Interviewer: The target is a transcriptional regulator with this sequence: MASTFEALAEPRRREILDLLRRREHLVGELVTELRLAQPTVSKHLKILRGAGLVEVRHDAQRRWYRLRPQPLTEIDLWLAPYRQLWDTSLDALARHLDVLAAADDSTPPTDAETARSDDDE

The starting binder, a 79-residue minibinder, reads: NGGKKKKEAKRAEKKAISKVLEKLAKNFETMAFVQYLHVSLNLQSEDFDEEKLESNKEGAASAAKHKAMAEKLKKMAAQ

The predicted pose of the binder on its target:
Amino acid sequence: MASTFEALAEPRRREILDLLRRREHLVGELVTELRLAQPTVSKHLKILRGAGLVEVRHDAQRRWYRLRPQPLTEIDLWLAPYRQLWDTSLDALARHLDVLAAADDSTPPTDAETARSDDDE
Amino acid sequence: NGGKKKKEAKRAEKKAISKVLEKLAKNFETMAFVQYLHVSLNLQSEDFDEEKLESNKEGAASAAKHKAMAEKLKKMAAQ
């Protein structure tokens, strides 16, 4: 579970999985679509295979990579209670982060100007 | 010197918070991706039905919230 989640943390591996979601791919196709060097793609595929997220189907001399969806379902189920718990808190956190970002970027007088403008309506 | 110490202490705190925000953003991005991928696979399923449709709507909304949170966290971490 933790190693599977870590495998998903890398954006390049997420891009690979999104391609494999649509259909199985050869390594060369992934190299072309992602515009990454083949050793880089092969390293990511090894990590994804080790995490159980990808499997290989052999067809003559070709190796087709495809998505294994079961670990994603298990992670999704594991996360579901946290998502439910966070719905209201995420909205509150988002509002607080917006306030903090505005305050950090500006001097205190900006808040006074905004409040004055609001009062004019 | 008190004002300078306060500025340096706030800068150090911001740096520590930035590292935590980056970690949190990565977690929310990953959670959003898992949900998006799961929703997408459900749409491709041959046994897709109304129950999966409602679950997909909830999953898509949740994934969008997590992605938006990740973006906000990254923005705050960059400051």

Where do they meet?

Designer: On a mostly helical face of the target. The binder's first helix covers target Phe5, Leu8, Leu17, Leu72 and Ile75, while its second follows target Leu90, Leu93, Ala94 and Leu97. All structures and binding effects here are computed, not measured. Each replacement is made in the template, the best design so far, which begins as the starting binder.

Interviewer: Binder Phe28 rests against target Trp86 and Leu90. With aspartate in place of Phe28, might we expect poorer binding?

Designer: Yes, poorer binding is expected, and Phe28 stays. No reliable bound arrangement emerges, so the new contacts are unknown. Presumably a short, charged side chain is a poor substitute for a ring on that hydrophobic surface.

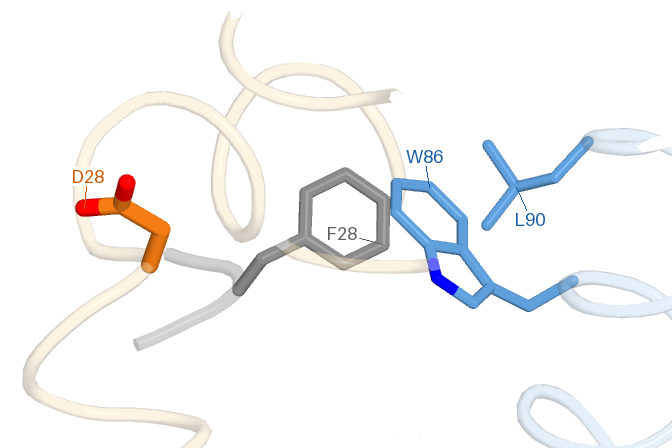
Aspartate in place of binder Phe28, with the old side chain gray, the new one orange, and target Trp86 and Leu90 blue. Dashes in these pictures mark polar contacts in a single prediction; a bond that most other predictions lack is treated as absent in the text.

Interviewer: Binder Ser62 only grazes target Arg83. Would tyrosine in place of Ser62 make binding weaker or stronger?

Designer: Probably neither; the predictions are roughly equal, so serine remains. Tyrosine lies against target Arg83 and Asp87, and binder Lys65 gains a salt bridge to that aspartate. Contacts with such water-loving residues may bring little net benefit.

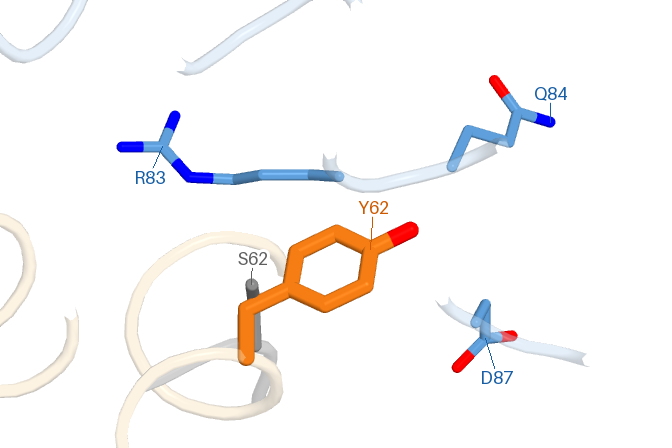
Tyrosine in place of binder Ser62, beside target Arg83, Gln84 and Asp87.

Interviewer: Binder Lys10 brushes target Asp104. Does aspartate in place of Lys10 make the binder stickier?

Designer: No, it is predicted to be about equally sticky, and the template stands. The aspartate has no lasting target contact, while binder Gln35 settles against target Arg83. The lysine probably contributes little to begin with.

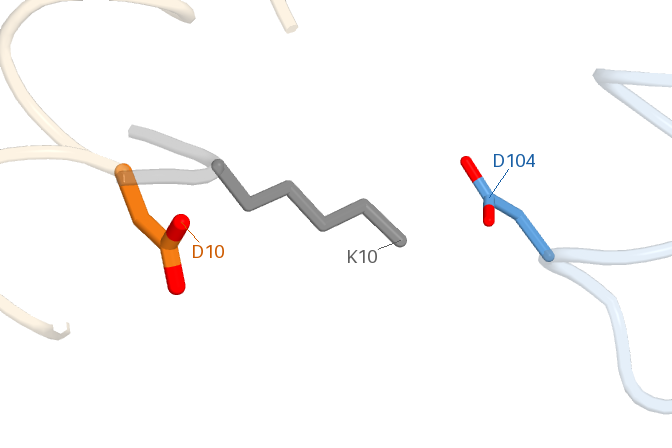
Aspartate in place of binder Lys10, with target Asp104.

Interviewer: Binder Gln35 hydrogen-bonds to target Arg83. What affinity change is expected with glutamate in place of Gln35?

Designer: None to speak of in the prediction, so glutamine stays. Glutamate leans on target Arg83 and forms a salt bridge with it, but also sits near the negative charge of target Asp76. Attraction and repulsion may cancel.

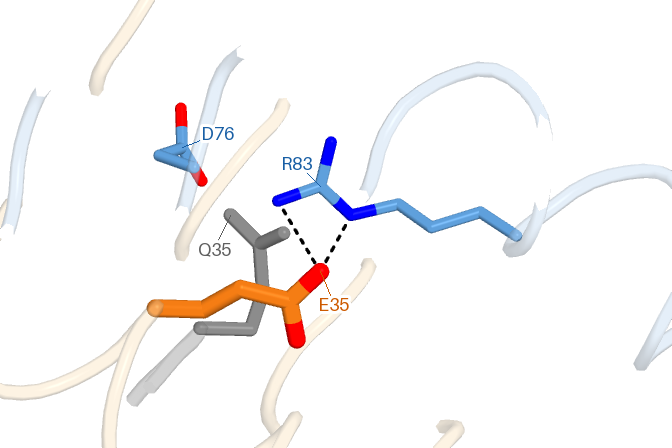
Glutamate in place of binder Gln35, with target Asp76 and Arg83.

Interviewer: Binder Leu24 has no persistent contact with the target. Might valine in place of Leu24 give poorer binding?

Designer: No; predicted binding is similar, and leucine is retained. Valine makes no lasting contact either, which likely explains the indifference. Elsewhere, binder Gln35 and His66 gain packing against target Arg83 and Leu90, respectively.

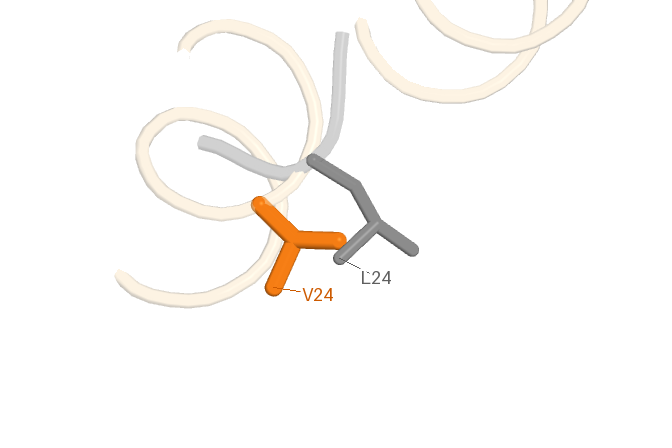
Valine in place of binder Leu24, with no target residue near enough to show.

Interviewer: Binder Lys14 forms a salt bridge with target Asp104. With arginine in place of Lys14, would binding be weaker or stronger?

Designer: Roughly equal, as modelled, so the template is unchanged. Arginine keeps the charge but finds no steady partner, and binder Gln35 gains packing against target Arg83. The lost salt bridge appears dispensable.

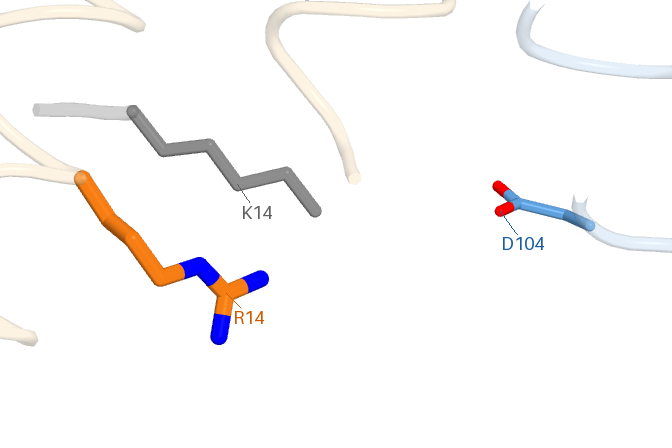
Arginine in place of binder Lys14, with target Asp104.

Interviewer: Binder Met76 sits against target Leu97. Does isoleucine in place of Met76 make a stickier design?

Designer: No, its computed stickiness is about the same, and it is not adopted. Isoleucine also meets target Leu97. A hydrophobic side chain of similar size seems to do the same job.

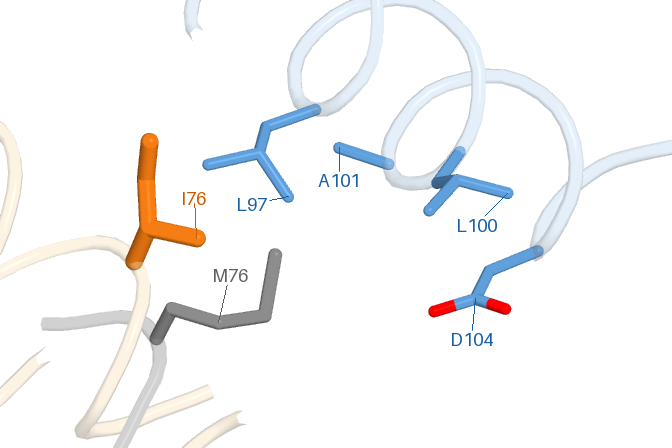
Isoleucine in place of binder Met76, near target Leu97, Leu100, Ala101 and Asp104.

Interviewer: Binder Asn27 just reaches target Phe5. What is the expected affinity change with tyrosine in place of Asn27?

Designer: Essentially none is expected, so asparagine stays. The tyrosine ring lies against target Phe5 and Trp86. That looks like suitable chemistry, and the contacts don't explain why it brings no gain.

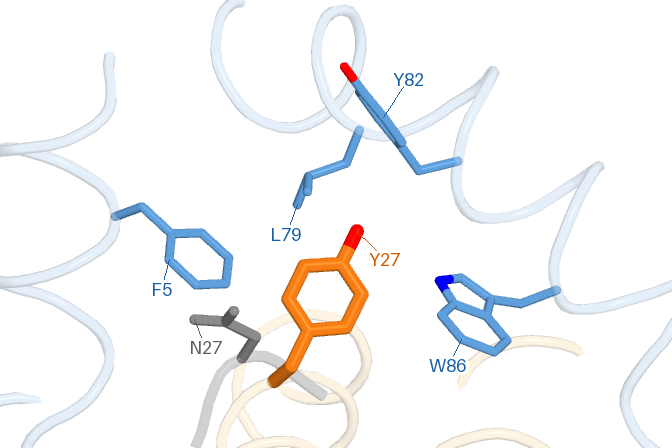
Tyrosine in place of binder Asn27, among target Phe5, Leu79, Tyr82 and Trp86.

Interviewer: Binder His66 leans on target Arg83. Might a design with tryptophan in place of His66 bind more poorly?

Designer: No; similar binding is expected, and the template keeps histidine. Tryptophan holds the contact with target Arg83 and adds a hydrogen bond to target Asp87. That bond may merely replace one with water.

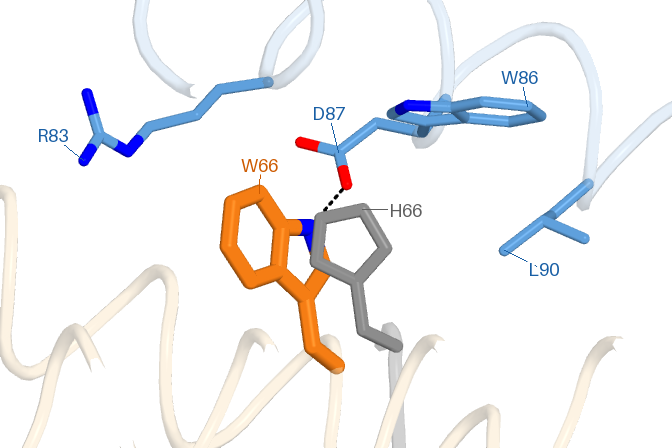
Tryptophan in place of binder His66, with target Arg83, Trp86, Asp87 and Leu90.

Interviewer: Return to binder Met76, against target Leu97. Would phenylalanine in place of Met76 make binding weaker or stronger?

Designer: Stronger, most likely, according to the prediction, and this design becomes the template. The ring touches target Leu97 and extends to Leu100 and Ala101, while binder Gln35 gains packing against target Arg83. A broad ring probably covers this hydrophobic stretch more fully than methionine or isoleucine can.

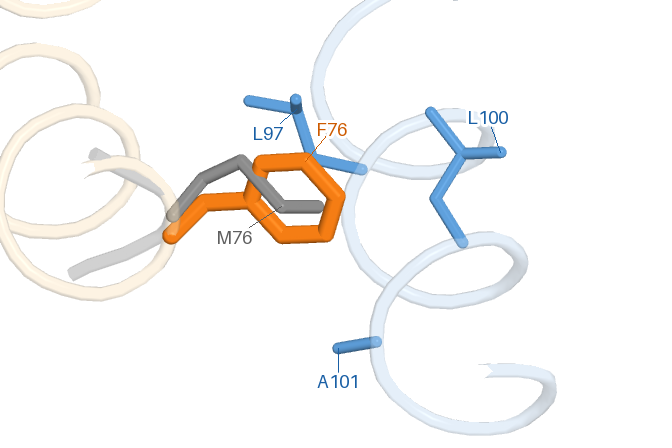
Phenylalanine in place of binder Met76, with the old binder laid onto the new pose beside target Leu97, Leu100 and Ala101.

Interviewer: Binder Arg11 has no regular partner on the target. Does isoleucine in place of Arg11 make the binder stickier?

Designer: No, it is modelled as about equally sticky, so arginine remains. Isoleucine finds no regular partner either. Added hydrophobicity presumably helps little without a surface to cover.

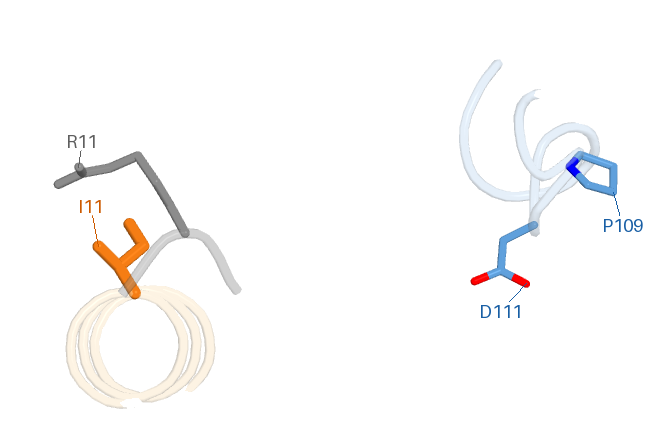
Isoleucine in place of binder Arg11, with target Pro109 and Asp111.

Interviewer: Binder Lys72 lies along target Ala94 and Leu97 and forms a salt bridge with target Asp98. How is affinity expected to change with asparagine in place of Lys72?

Designer: A decrease is predicted, and lysine stays. This design cannot be placed on the target with confidence. My inference is that asparagine lacks both the long carbon chain for packing and the positive tip for pairing with aspartate.

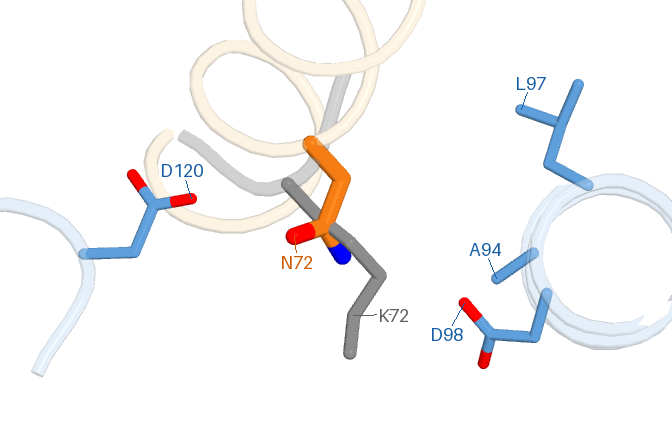
Asparagine in place of binder Lys72, with target Ala94, Leu97, Asp98 and Asp120.

Interviewer: In the template, binder Val34 touches target Ile75 and Asp76. Might isoleucine in place of Val34 give poorer binding?

Designer: No; it is predicted to bind better, and Ile34 joins Phe76 in the template. It keeps valine's contacts and adds target Phe5, Leu8 and Leu72, so its extra carbon likely fills spare room in a hydrophobic pocket. Elsewhere, binder Gln44 gains a hydrogen bond to target Arg21, and binder Phe76 loses touch with target Ala101.

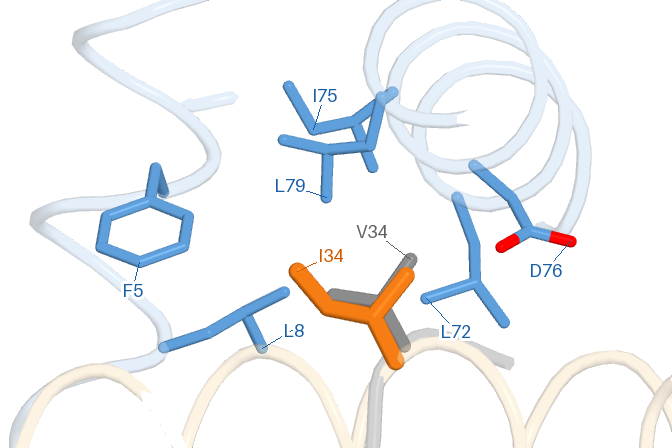
Isoleucine in place of binder Val34, among target Phe5, Leu8, Leu72, Ile75, Asp76 and Leu79.

Interviewer: Binder Gln35 now rests against target Arg83. On this template, would glutamate in place of Gln35 make binding weaker or stronger?

Designer: Weaker, most likely, by the prediction, so glutamine stays. Glutamate keeps the packing and forms a salt bridge with target Arg83, to which binder Ser62 gains a hydrogen bond. But target Asp76 loses its packing with binder Ile34 and its hydrogen bond with binder His38, and binder Gln44 loses its new bond to target Arg21. An acid near target Asp76 may carry a cost that balances out in the earlier template but disturbs useful contacts in this one.

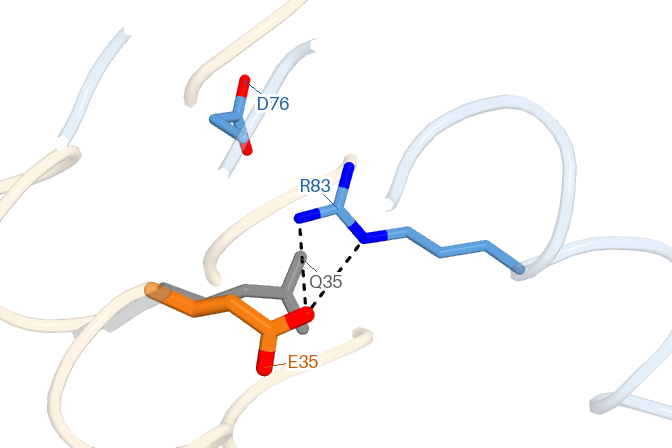
Glutamate in place of binder Gln35, alongside target Asp76 and Arg83.

Interviewer: Binder Ile34 nestles among target Phe5, Leu8, Leu72, Ile75 and Asp76. Does arginine in place of Ile34 make the binder stickier?

Designer: No, it is predicted to be far less sticky, and isoleucine is kept. There is no trustworthy pose to inspect. A pocket that accepts valine and prefers isoleucine probably cannot accommodate arginine's length or compensate for burying its charge.

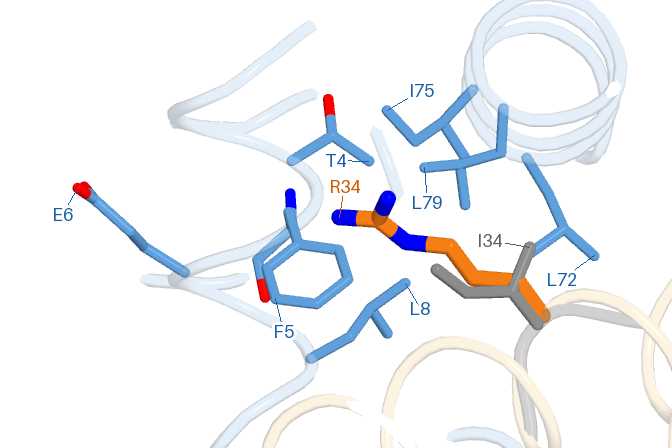
Arginine in place of binder Ile34, laid onto the earlier design's pose near target Phe5, Leu8, Leu72, Ile75 and Leu79.

Interviewer: Binder Leu37 contacts target Leu17, Arg21, Leu67 and Leu72. What affinity change is expected with phenylalanine in place of Leu37?

Designer: An increase is expected, and Phe37 enters the template. The ring keeps those contacts and reaches target Asp18, plausibly filling the site more completely. Its neighbours adjust: binder His38 gains contact with target Leu77, binder Tyr36 loses its packing and hydrogen bond with target Asp18, and binder Leu41 leaves target Leu67.

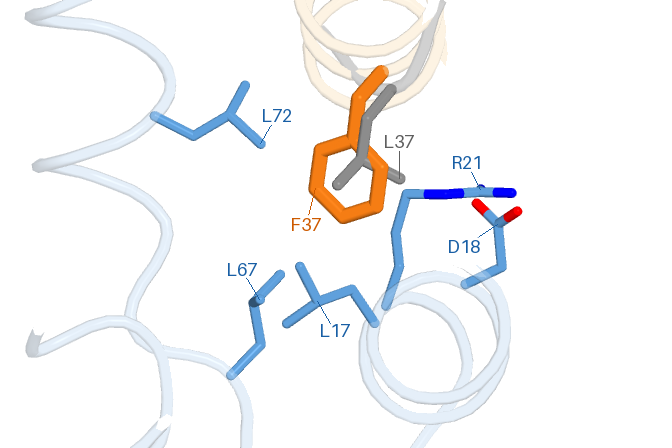
Phenylalanine in place of binder Leu37, among target Leu17, Asp18, Arg21, Leu67 and Leu72.

Interviewer: Which design ranks best overall?

Designer: The one combining Ile34, Phe37 and Phe76. It is predicted to bind far better than the start, with a confidently modelled interface. Its sequence is: NGGKKKKEAKRAEKKAISKVLEKLAKNFETMAFIQYFHVSLNLQSEDFDEEKLESNKEGAASAAKHKAMAEKLKKFAAQ

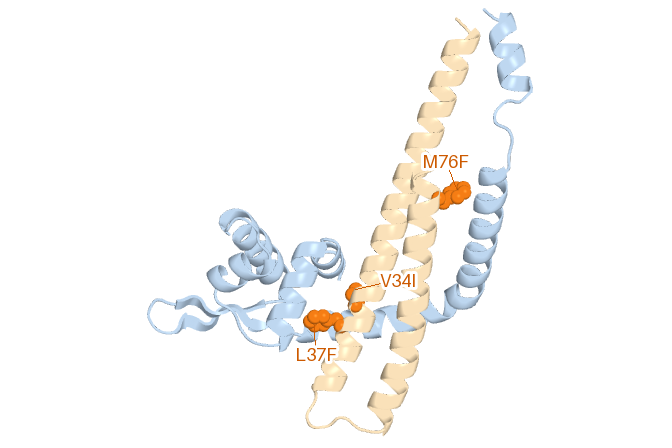
The final complex, with the target pale blue, the binder pale orange, and side chains that differ from the start as orange spheres.

Interviewer: What does this target want from a binder?

Designer: The predictions favor well-fitted hydrophobic side chains on both binder helices. On the first, that means isoleucine at 34 in the pocket around target Leu8 and Ile75, phenylalanine at 37 by target Leu17 and Leu67, and Phe28 kept against target Leu90. On the second, they favor phenylalanine at 76 over target Leu97 and Leu100, with the long, positive Lys72 reaching target Asp98.

The replacements at binder positions 10, 11, 14 and 24 make little predicted difference, as do large rings at 27, 62 and 66, despite their added contacts. What the predictions suggest avoiding in the binder is charge at the hydrophobic positions 28 and 34, a short neutral side chain at 72, and an acid at 35, close to the target's Asp76.